# Mutations in a minibinder against S-adenosylmethionine decarboxylase proenzyme

The target was the S-adenosylmethionine decarboxylase proenzyme of Cyanophyceae.

Target sequence: MQSYPVGDTPLVPVGRHCILELYDCPTHLLNNPVFIKQALEEAAKVAKSTLLSEVTHHFEPYGVTGLALLAESHISIHTWPEYGYIAVDIFTCGEYAEPEKACKYLVQAFQASSHTLLTLPRGKLSPEIQKRLEESLVLQVAEC

Starting binder: GKEEIKKRDSKSFMKFLKKVIRVLLEYIRSLLESGDLREASIMTEYLPYIVANFIYAYEARVSQ

Predicted complex (target, then binder):
Amino acid sequence: MQSYPVGDTPLVPVGRHCILELYDCPTHLLNNPVFIKQALEEAAKVAKSTLLSEVTHHFEPYGVTGLALLAESHISIHTWPEYGYIAVDIFTCGEYAEPEKACKYLVQAFQASSHTLLTLPRGKLSPEIQKRLEESLVLQVAEC
Amino acid sequence: GKEEIKKRDSKSFMKFLKKVIRVLLEYIRSLLESGDLREASIMTEYLPYIVANFIYAYEARVSQ
């Protein structure tokens, strides 16, 4: 019973949280609930996960928000077609999930002109460690 | 009019959010039943974050 130290978690994280922002996407894609559902289904396949459930809501006159529940993970998405903007969160656990591939797929599927991506290891992260990981995002993007 | 649409959209969003919460709770329960305690703990920790983000997105939307 002695594998998880209190305070400083060993750094084999139990999961990953990808925070993805998409900018300057074509408006018609962002206000299309059918397209968004299809994109979430394909993102789940690309992440090597199984889609369990989807729930979406379409705002009038614009915008979609939704959850795709995956085996041991989820994707949440929020679109602002009037700004060409999408906010995505992908939480995964499990050694073999590939949430960054789902993020790359979504950038292409929504035809984003630019994006930001922050990937955080998840477990018992202190706020200080989380902040440092966020500050290193640019170096991760530059290495790709 | 526009105010009737906003009221209907608010009711519809609340129904959606309740469904999101139910789906997440049912999944957590299924993980507990199968003995997947690590994953159940992770999803339990994420639940308030997920719900808060949906509420935030809704509030940002309707304040425009």
């Amino acid at each position: 019973m002695q594998s998880y130290p209190v305070g400083d978690t060993p750094l084999v994280p139990v999961g990953r949280h990808c925070i993805l922002e998409l900018y300057d996407c074509p408006t018609h894609l962002l206000n299309n609930p059918v397209f968004i559902k299809q994109a979430l289904e394909e993102a789940a396949k690309v992440a090597k996960s199984t889609l369990l459930s989807e729930v979406t809501h379409h705002f009038e006159p614009y915008g979609v928000t939704g959850l795709a529940l995956l085996a041991e993970s989820h994707i949440s998405i929020h679109t602002w077609p009037e700004y060409g903007y999408i906010a995505v969160d992908i939480f995964t656990c499990g050694e073999y999930a590939e949430p960054e591939k789902a993020c790359k797929y979504l950038v292409q599927a929504f035809q984003a002109s630019s994006h930001t991506l922050l990937t955080l290891p998840r477990g018992k992260l202190s706020p200080e460690i989380q902040k440092r990981l966020e500050e290193s995002l640019v170096l991760q993007v530059a290495e790709c | 009019g526009k105010e009737e649409i906003k009221k209907r959209d608010s009711k519809s969003f609340m129904k959606f959010l309740k469904k999101v919460i139910r789906v997440l709770l049912e999944y957590i329960r299924s993980l507990l039943e199968s003995g997947d305690l690590r994953e159940a703990s992770i999803m339990t920790e994420y639940l308030p974050y997920i719900v808060a983000n949906f509420i935030y997105a809704y509030e940002a939307r309707v304040s425009q």

All structures and binding outcomes here are computed predictions, untested by experiment.

## Phe54 to His

The model estimated that mutating binder Phe54 to His left binding about the same. From the second helix, the phenyl ring had lain against target Thr65, Gly66, Leu67, Ser76 and His78. Histidine kept Gly66 and His78 and hydrogen-bonded to Thr65, perhaps offsetting the lost packing. The starting binder remained the incumbent, the best design so far.

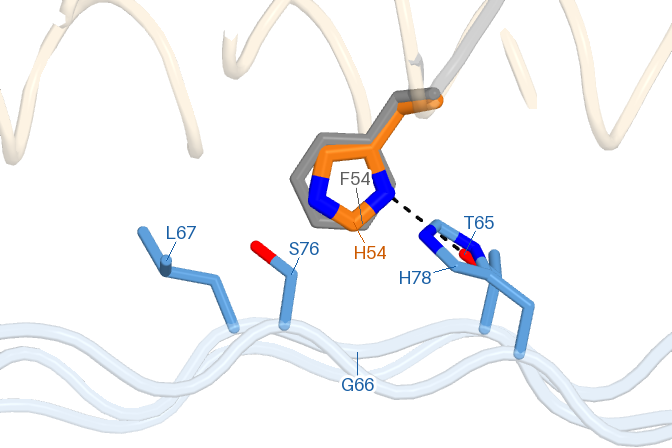
Phe54 to His, with the old side chain gray, the new one orange, and target Thr65, Gly66, Leu67, Ser76 and His78 blue. In every panel, a dashed line is a polar contact in that particular model; the description keeps to bonds found in a majority of the models.

## Ser12 to Thr

With Ser12 mutated to Thr, predicted affinity seemed level with the incumbent's. Serine, in the first helix, had hydrogen-bonded to target His57, which threonine only grazed. That bond apparently mattered little, and serine stayed.

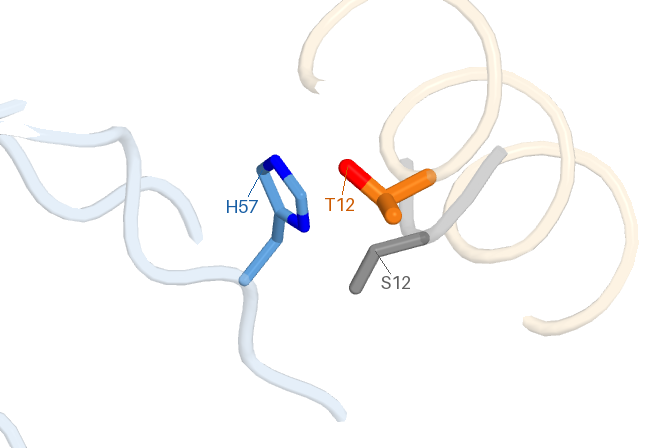
Ser12 to Thr beside target His57.

## Leu24 to Lys and Ala57 to Ser

Leu24 to Lys with Ala57 to Ser amounted to a predicted setback. Leucine had touched target Leu67 from the first helix, and alanine target His78 from the second. The design could not be placed reliably, so a penalty for polar groups at these contacts is only an inference.

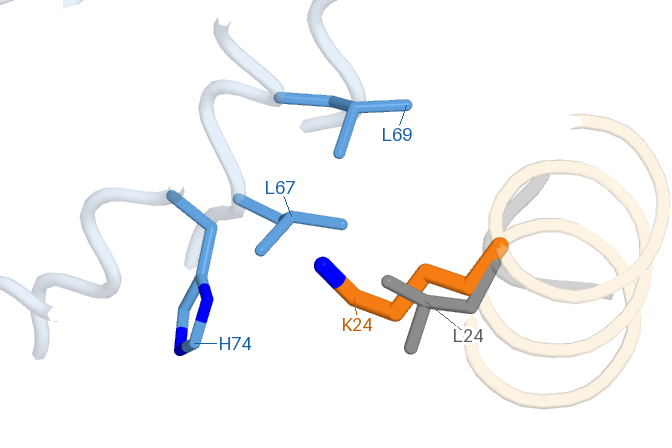
Leu24 to Lys, overlaid on the earlier pose, near target Leu67, Leu69 and His74.

## Tyr58 to Phe

Tyr58 to Phe gave parity in predicted affinity. Either ring rested against target Phe59 from the second helix, suggesting that the hydroxyl was dispensable. The incumbent kept tyrosine.

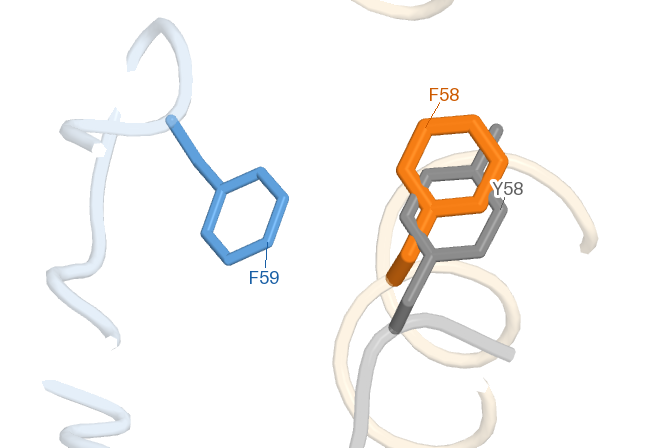
Tyr58 to Phe beside target Phe59.

## Leu24 to Lys and Tyr58 to Lys

Leu24 to Lys and Tyr58 to Lys were evaluated together, and the prediction was unfavorable. The original residues had met target Leu67 and Phe59, respectively, and no dependable pose emerged with the lysines. Charge probably suited these nonpolar partners poorly, although neither mutation was tested alone.

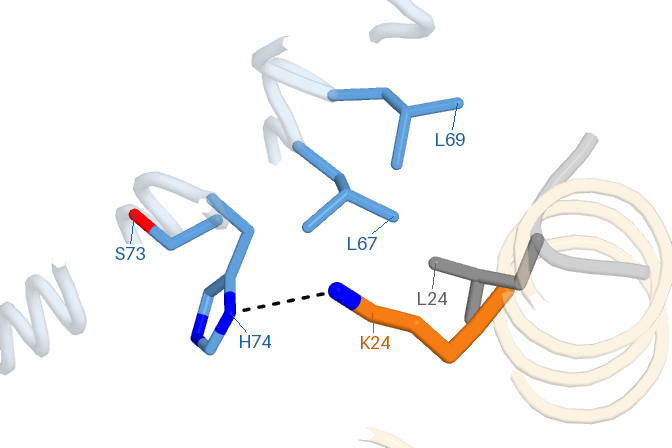
Leu24 to Lys near target Leu67, Leu69, Ser73 and His74.

## Ala57 to Phe

The model estimated that Ala57 to Phe boosted binding greatly. Alanine had reached only target His78, whereas phenylalanine also reached Trp80 and Ala87, probably filling vacant space over the target's strands. Binder Asn53 gained a hydrogen bond to target Asp89, while binder Ser12 lost its bond to target His57. This design became the incumbent.

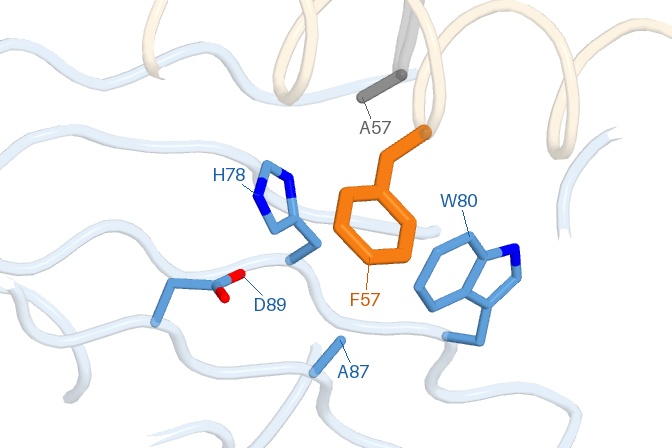
Ala57 to Phe among target His78, Trp80, Ala87 and Asp89.

## Ile42 to Gln and Ile50 to Gln

With Ile42 and Ile50 both mutated to Gln, modelled affinity appeared lower than the incumbent's. In the second helix, position 42 lost target Val14 but kept Cys93. Position 50 kept target His74, added a hydrogen bond to it and reached Phe91. These gains apparently did not repay the loss of hydrophobic side chains.

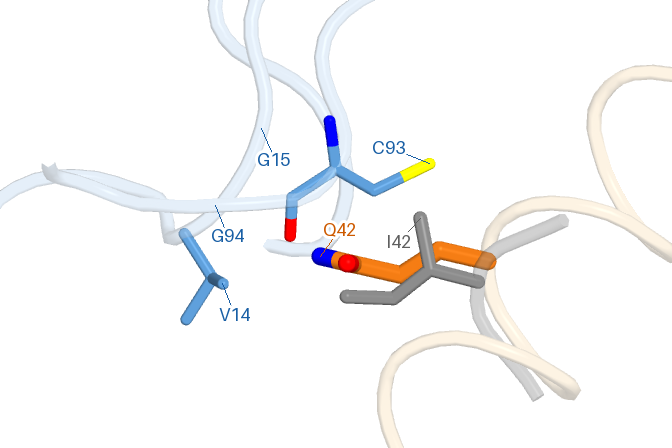
Ile42 to Gln near target Val14 and Cys93.

## Phe54 to His alongside Phe57

Phe54 to His, now alongside binder Phe57, was a predicted setback. Histidine again exchanged contact with target Leu67 and Ser76 for a hydrogen bond to Thr65, and binder Glu45 lost contact with target Lys124. The contacts did not clearly explain why a formerly neutral exchange now carried a cost.

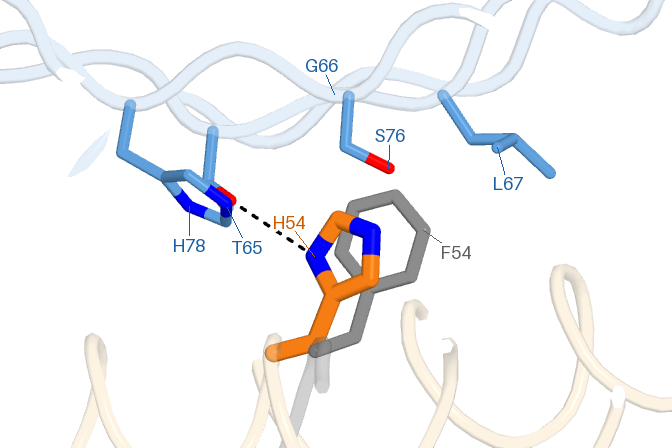
Phe54 to His near target Thr65, Leu67 and Ser76.

## Asp9 to Asn

Asp9 to Asn brought a gain in predicted affinity. Both residues, in the first helix, touched target Phe59 and hydrogen-bonded to the backbone of Glu60. Removing a negative charge near that glutamate plausibly eased repulsion. Binder Arg8 also formed a salt bridge with target Glu60, and binder Ser12 regained its bond to target His57. Asn9 was carried forward.

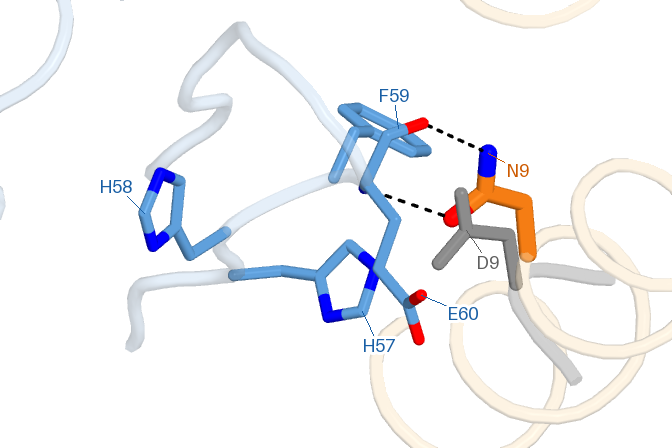
Asp9 to Asn beside target His57, Phe59 and Glu60.

## Asn9 to His and Phe16 to Ile

Asn9 to His and Phe16 to Ile were assessed jointly, and the prediction was strongly unfavorable. In the first helix, Phe16 had spanned target Val55, Thr56, His57, Thr65 and Gly66. Isoleucine may have covered that surface poorly, or histidine disrupted the bond to target Glu60, but without a trustworthy pose the cause stayed open.

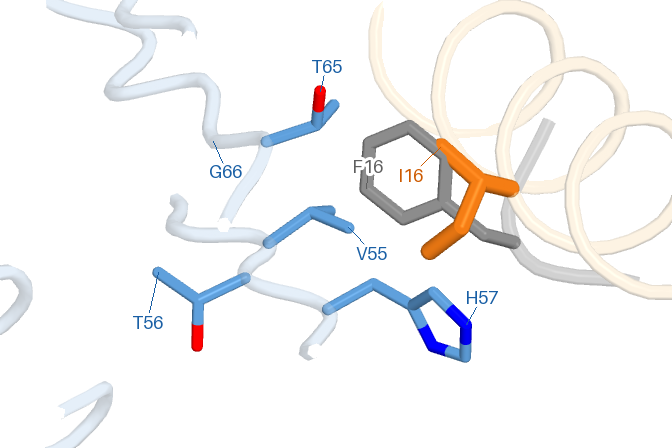
Phe16 to Ile near target Val55, His57 and Thr65.

## Phe54 to His alongside Asn9 and Phe57

The model estimated that Phe54 to His diminished binding in the Asn9 incumbent. Histidine hydrogen-bonded to target Thr65 and Ser76 but lost Leu67. Here the polar bonds seemingly fell short of replacing the phenyl ring's packing.

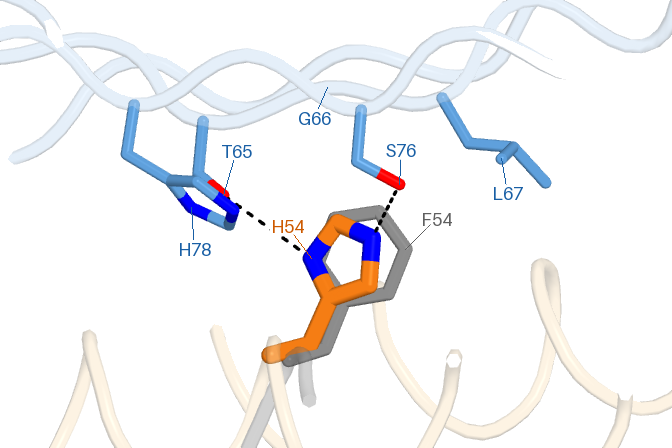
Phe54 to His among target Thr65, Leu67, Ser76 and His78.

## Arg61 to Tyr

With Arg61 mutated to Tyr, predicted affinity seemed lower than the incumbent's. Both residues, late in the second helix, lay against target Phe59 and Trp80, but hydrogen bonding moved from the backbone of target Thr79 to that of Glu60 and Tyr62. Arginine's charge or reach may have suited the site better.

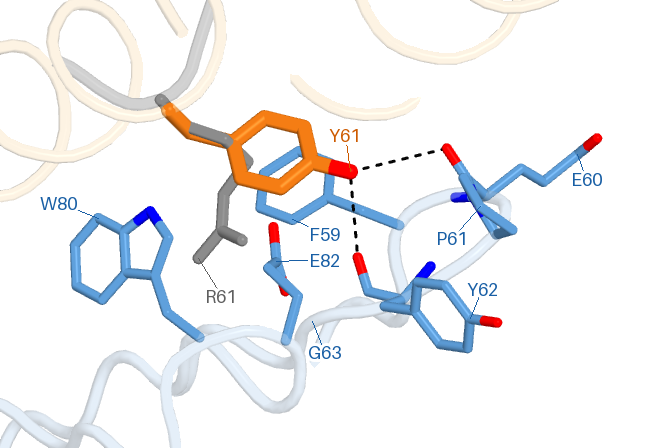
Arg61 to Tyr near target Phe59, Glu60, Tyr62 and Trp80.

## Phe54 to Ile

Phe54 to Ile was, in sum, a computed setback. Phenylalanine had covered target Gly66, Leu67, Ser76 and His78, while isoleucine merely brushed Thr65 and His78. Binder Phe16 also lost target Gly66. Hydrophobicity without a flat ring appeared insufficient.

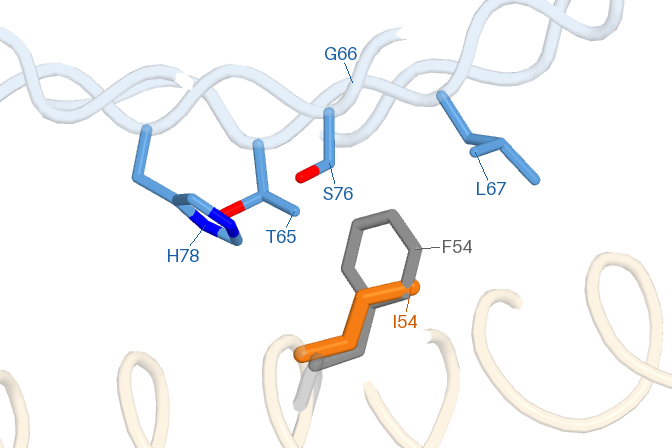
Phe54 to Ile near target Thr65, Gly66 and His78.

## Ile5 to Arg and Tyr46 to Glu

Ile5 to Arg with Tyr46 to Glu yielded roughly equal predicted affinity. Early in the first helix, arginine kept the contact with target Glu60 and added Pro61. In the second, glutamate retained target Phe91 and formed a salt bridge with Arg122. The added contacts brought no evident net benefit, and the incumbent stood.

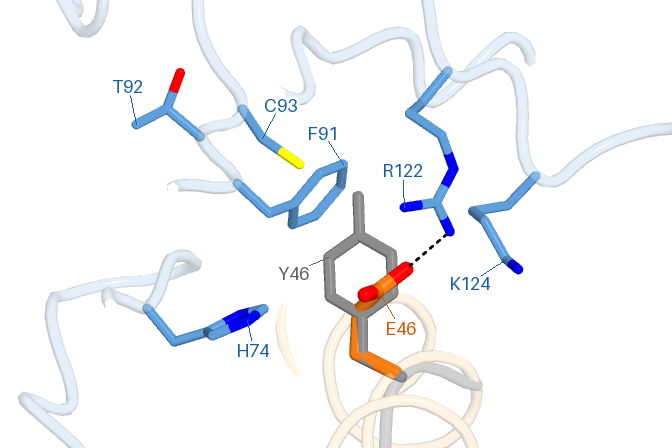
Tyr46 to Glu beside target Phe91 and Arg122.

## Asn9 to Tyr and Phe16 to Tyr

When Asn9 to Tyr and Phe16 to Tyr were evaluated, the prediction was strongly unfavorable. Tyr16 hydrogen-bonded to the backbone of target Val55 and Leu67 but lost Gly66, and Tyr9 found no lasting contact. Binder Ile5 and Arg8 released target Glu60, and binder Ser12 released target His57, suggesting that the start of the first helix had loosened.

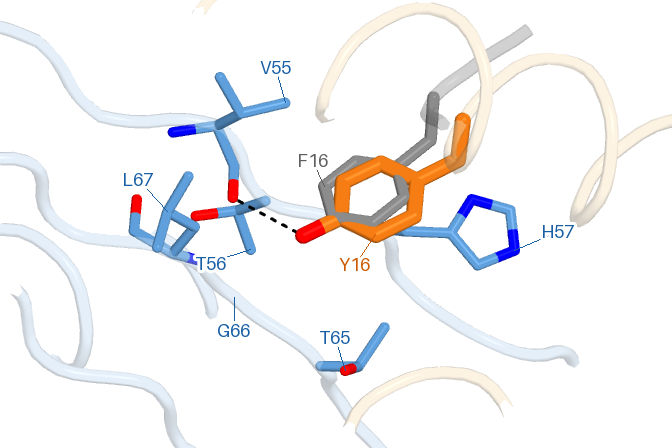
Phe16 to Tyr near target Val55, Gly66 and Leu67.

## Tyr46 to Glu and Phe54 to His

The model estimated that Tyr46 to Glu with Phe54 to His boosted binding. Glu46 again paired with target Arg122, and His54 lay against target Gly66, Ser76 and His78. Binder Met43 gained target Glu72, and binder Tyr49 gained target His74 and Asp89, although binder positions 24 and 54 lost their packing against target Leu67.

His54 alone had weakened this same incumbent in the model, and Glu46 with Arg5 had been neutral. The two mutations therefore seemed interdependent, perhaps through a small resettling of the second helix. Both were carried forward.

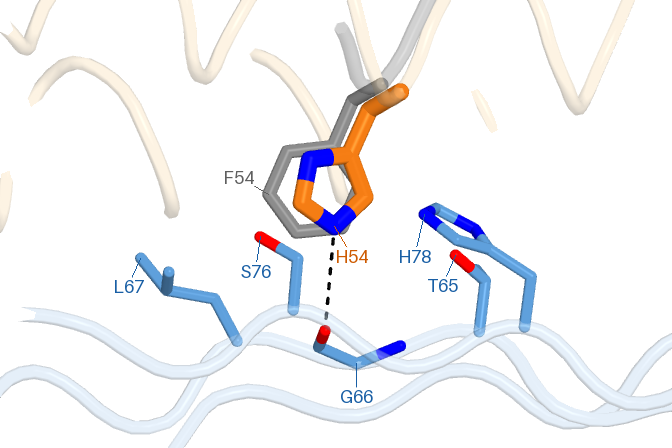
Phe54 to His beside target Gly66, Ser76 and His78.

## Gln64 to Val

With Gln64 mutated to Val, computed affinity appeared to match the incumbent's. The terminal glutamine had only skimmed target Tyr83, and valine made no persistent contact, so little seemed at stake. Glutamine stayed.

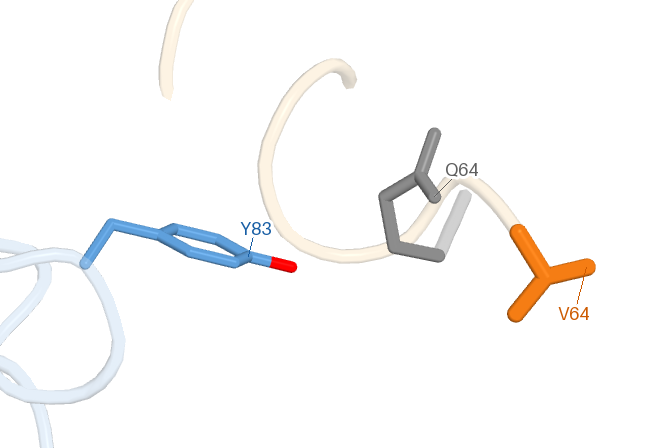
Gln64 to Val near target Tyr83.

## Leu24 to Val and Glu39 to Met

Leu24 to Val with Glu39 to Met produced a predicted affinity gain. Valine, like leucine, hardly reached target Leu67 and Leu69. In the second helix, Glu39 had held its negative charge close to target Glu72, whereas neutral methionine lay against both Glu72 and Cys93. Binder Tyr27 moved its hydrogen bond from the backbone of target Glu72 to that of Ala71. Relief of repulsion was a plausible cause, though neither mutation was isolated. Both were kept.

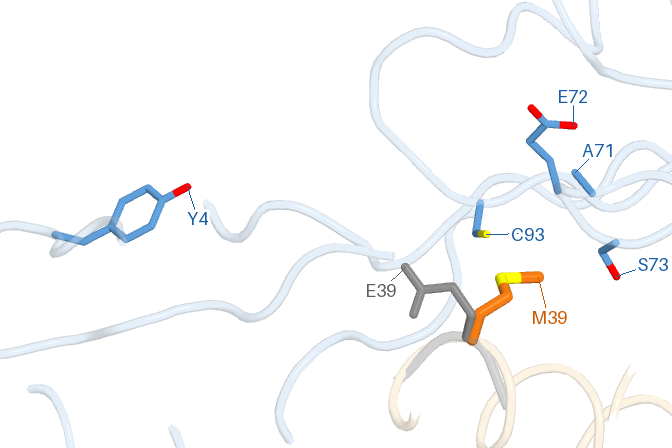
Glu39 to Met near target Glu72 and Cys93.

## The resulting binder and the target's preferences

The best design carried Asn9, Val24, Met39, Glu46, His54 and Phe57. It was predicted to bind far better than the starting binder, through a confidently modelled interface.

Its sequence: GKEEIKKRNSKSFMKFLKKVIRVVLEYIRSLLESGDLRMASIMTEELPYIVANHIYFYEARVSQ

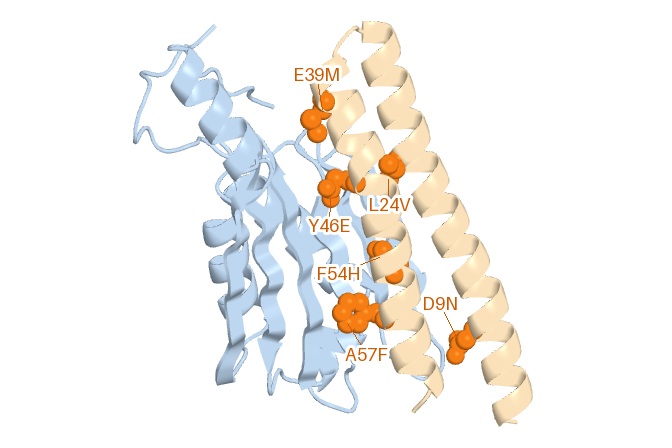
The whole complex, with the target pale blue, the binder pale orange and side chains that differ from the start as orange spheres.

The predictions favored rings against the target's strands: binder Phe16 across target Val55 to His57, a flat ring at binder position 54 over target Gly66 and His78, and, most clearly, binder Phe57 against target His78, Trp80 and Ala87. Histidine at 54 was preferred only with binder Glu46, the partner of target Arg122. Beside target Phe59, either Tyr or Phe served at binder position 58, and Arg outperformed Tyr at 61.

Near the acidic target residues Glu60 and Glu72, the favored designs had neutral side chains in place of acids, with Asn at binder position 9 and Met at 39. The predictions disfavored isoleucine at 54 and, on the evidence of paired mutations only, lysine at 24 or 58, glutamine at 42 and 50, and replacing Asn9 and Phe16 together.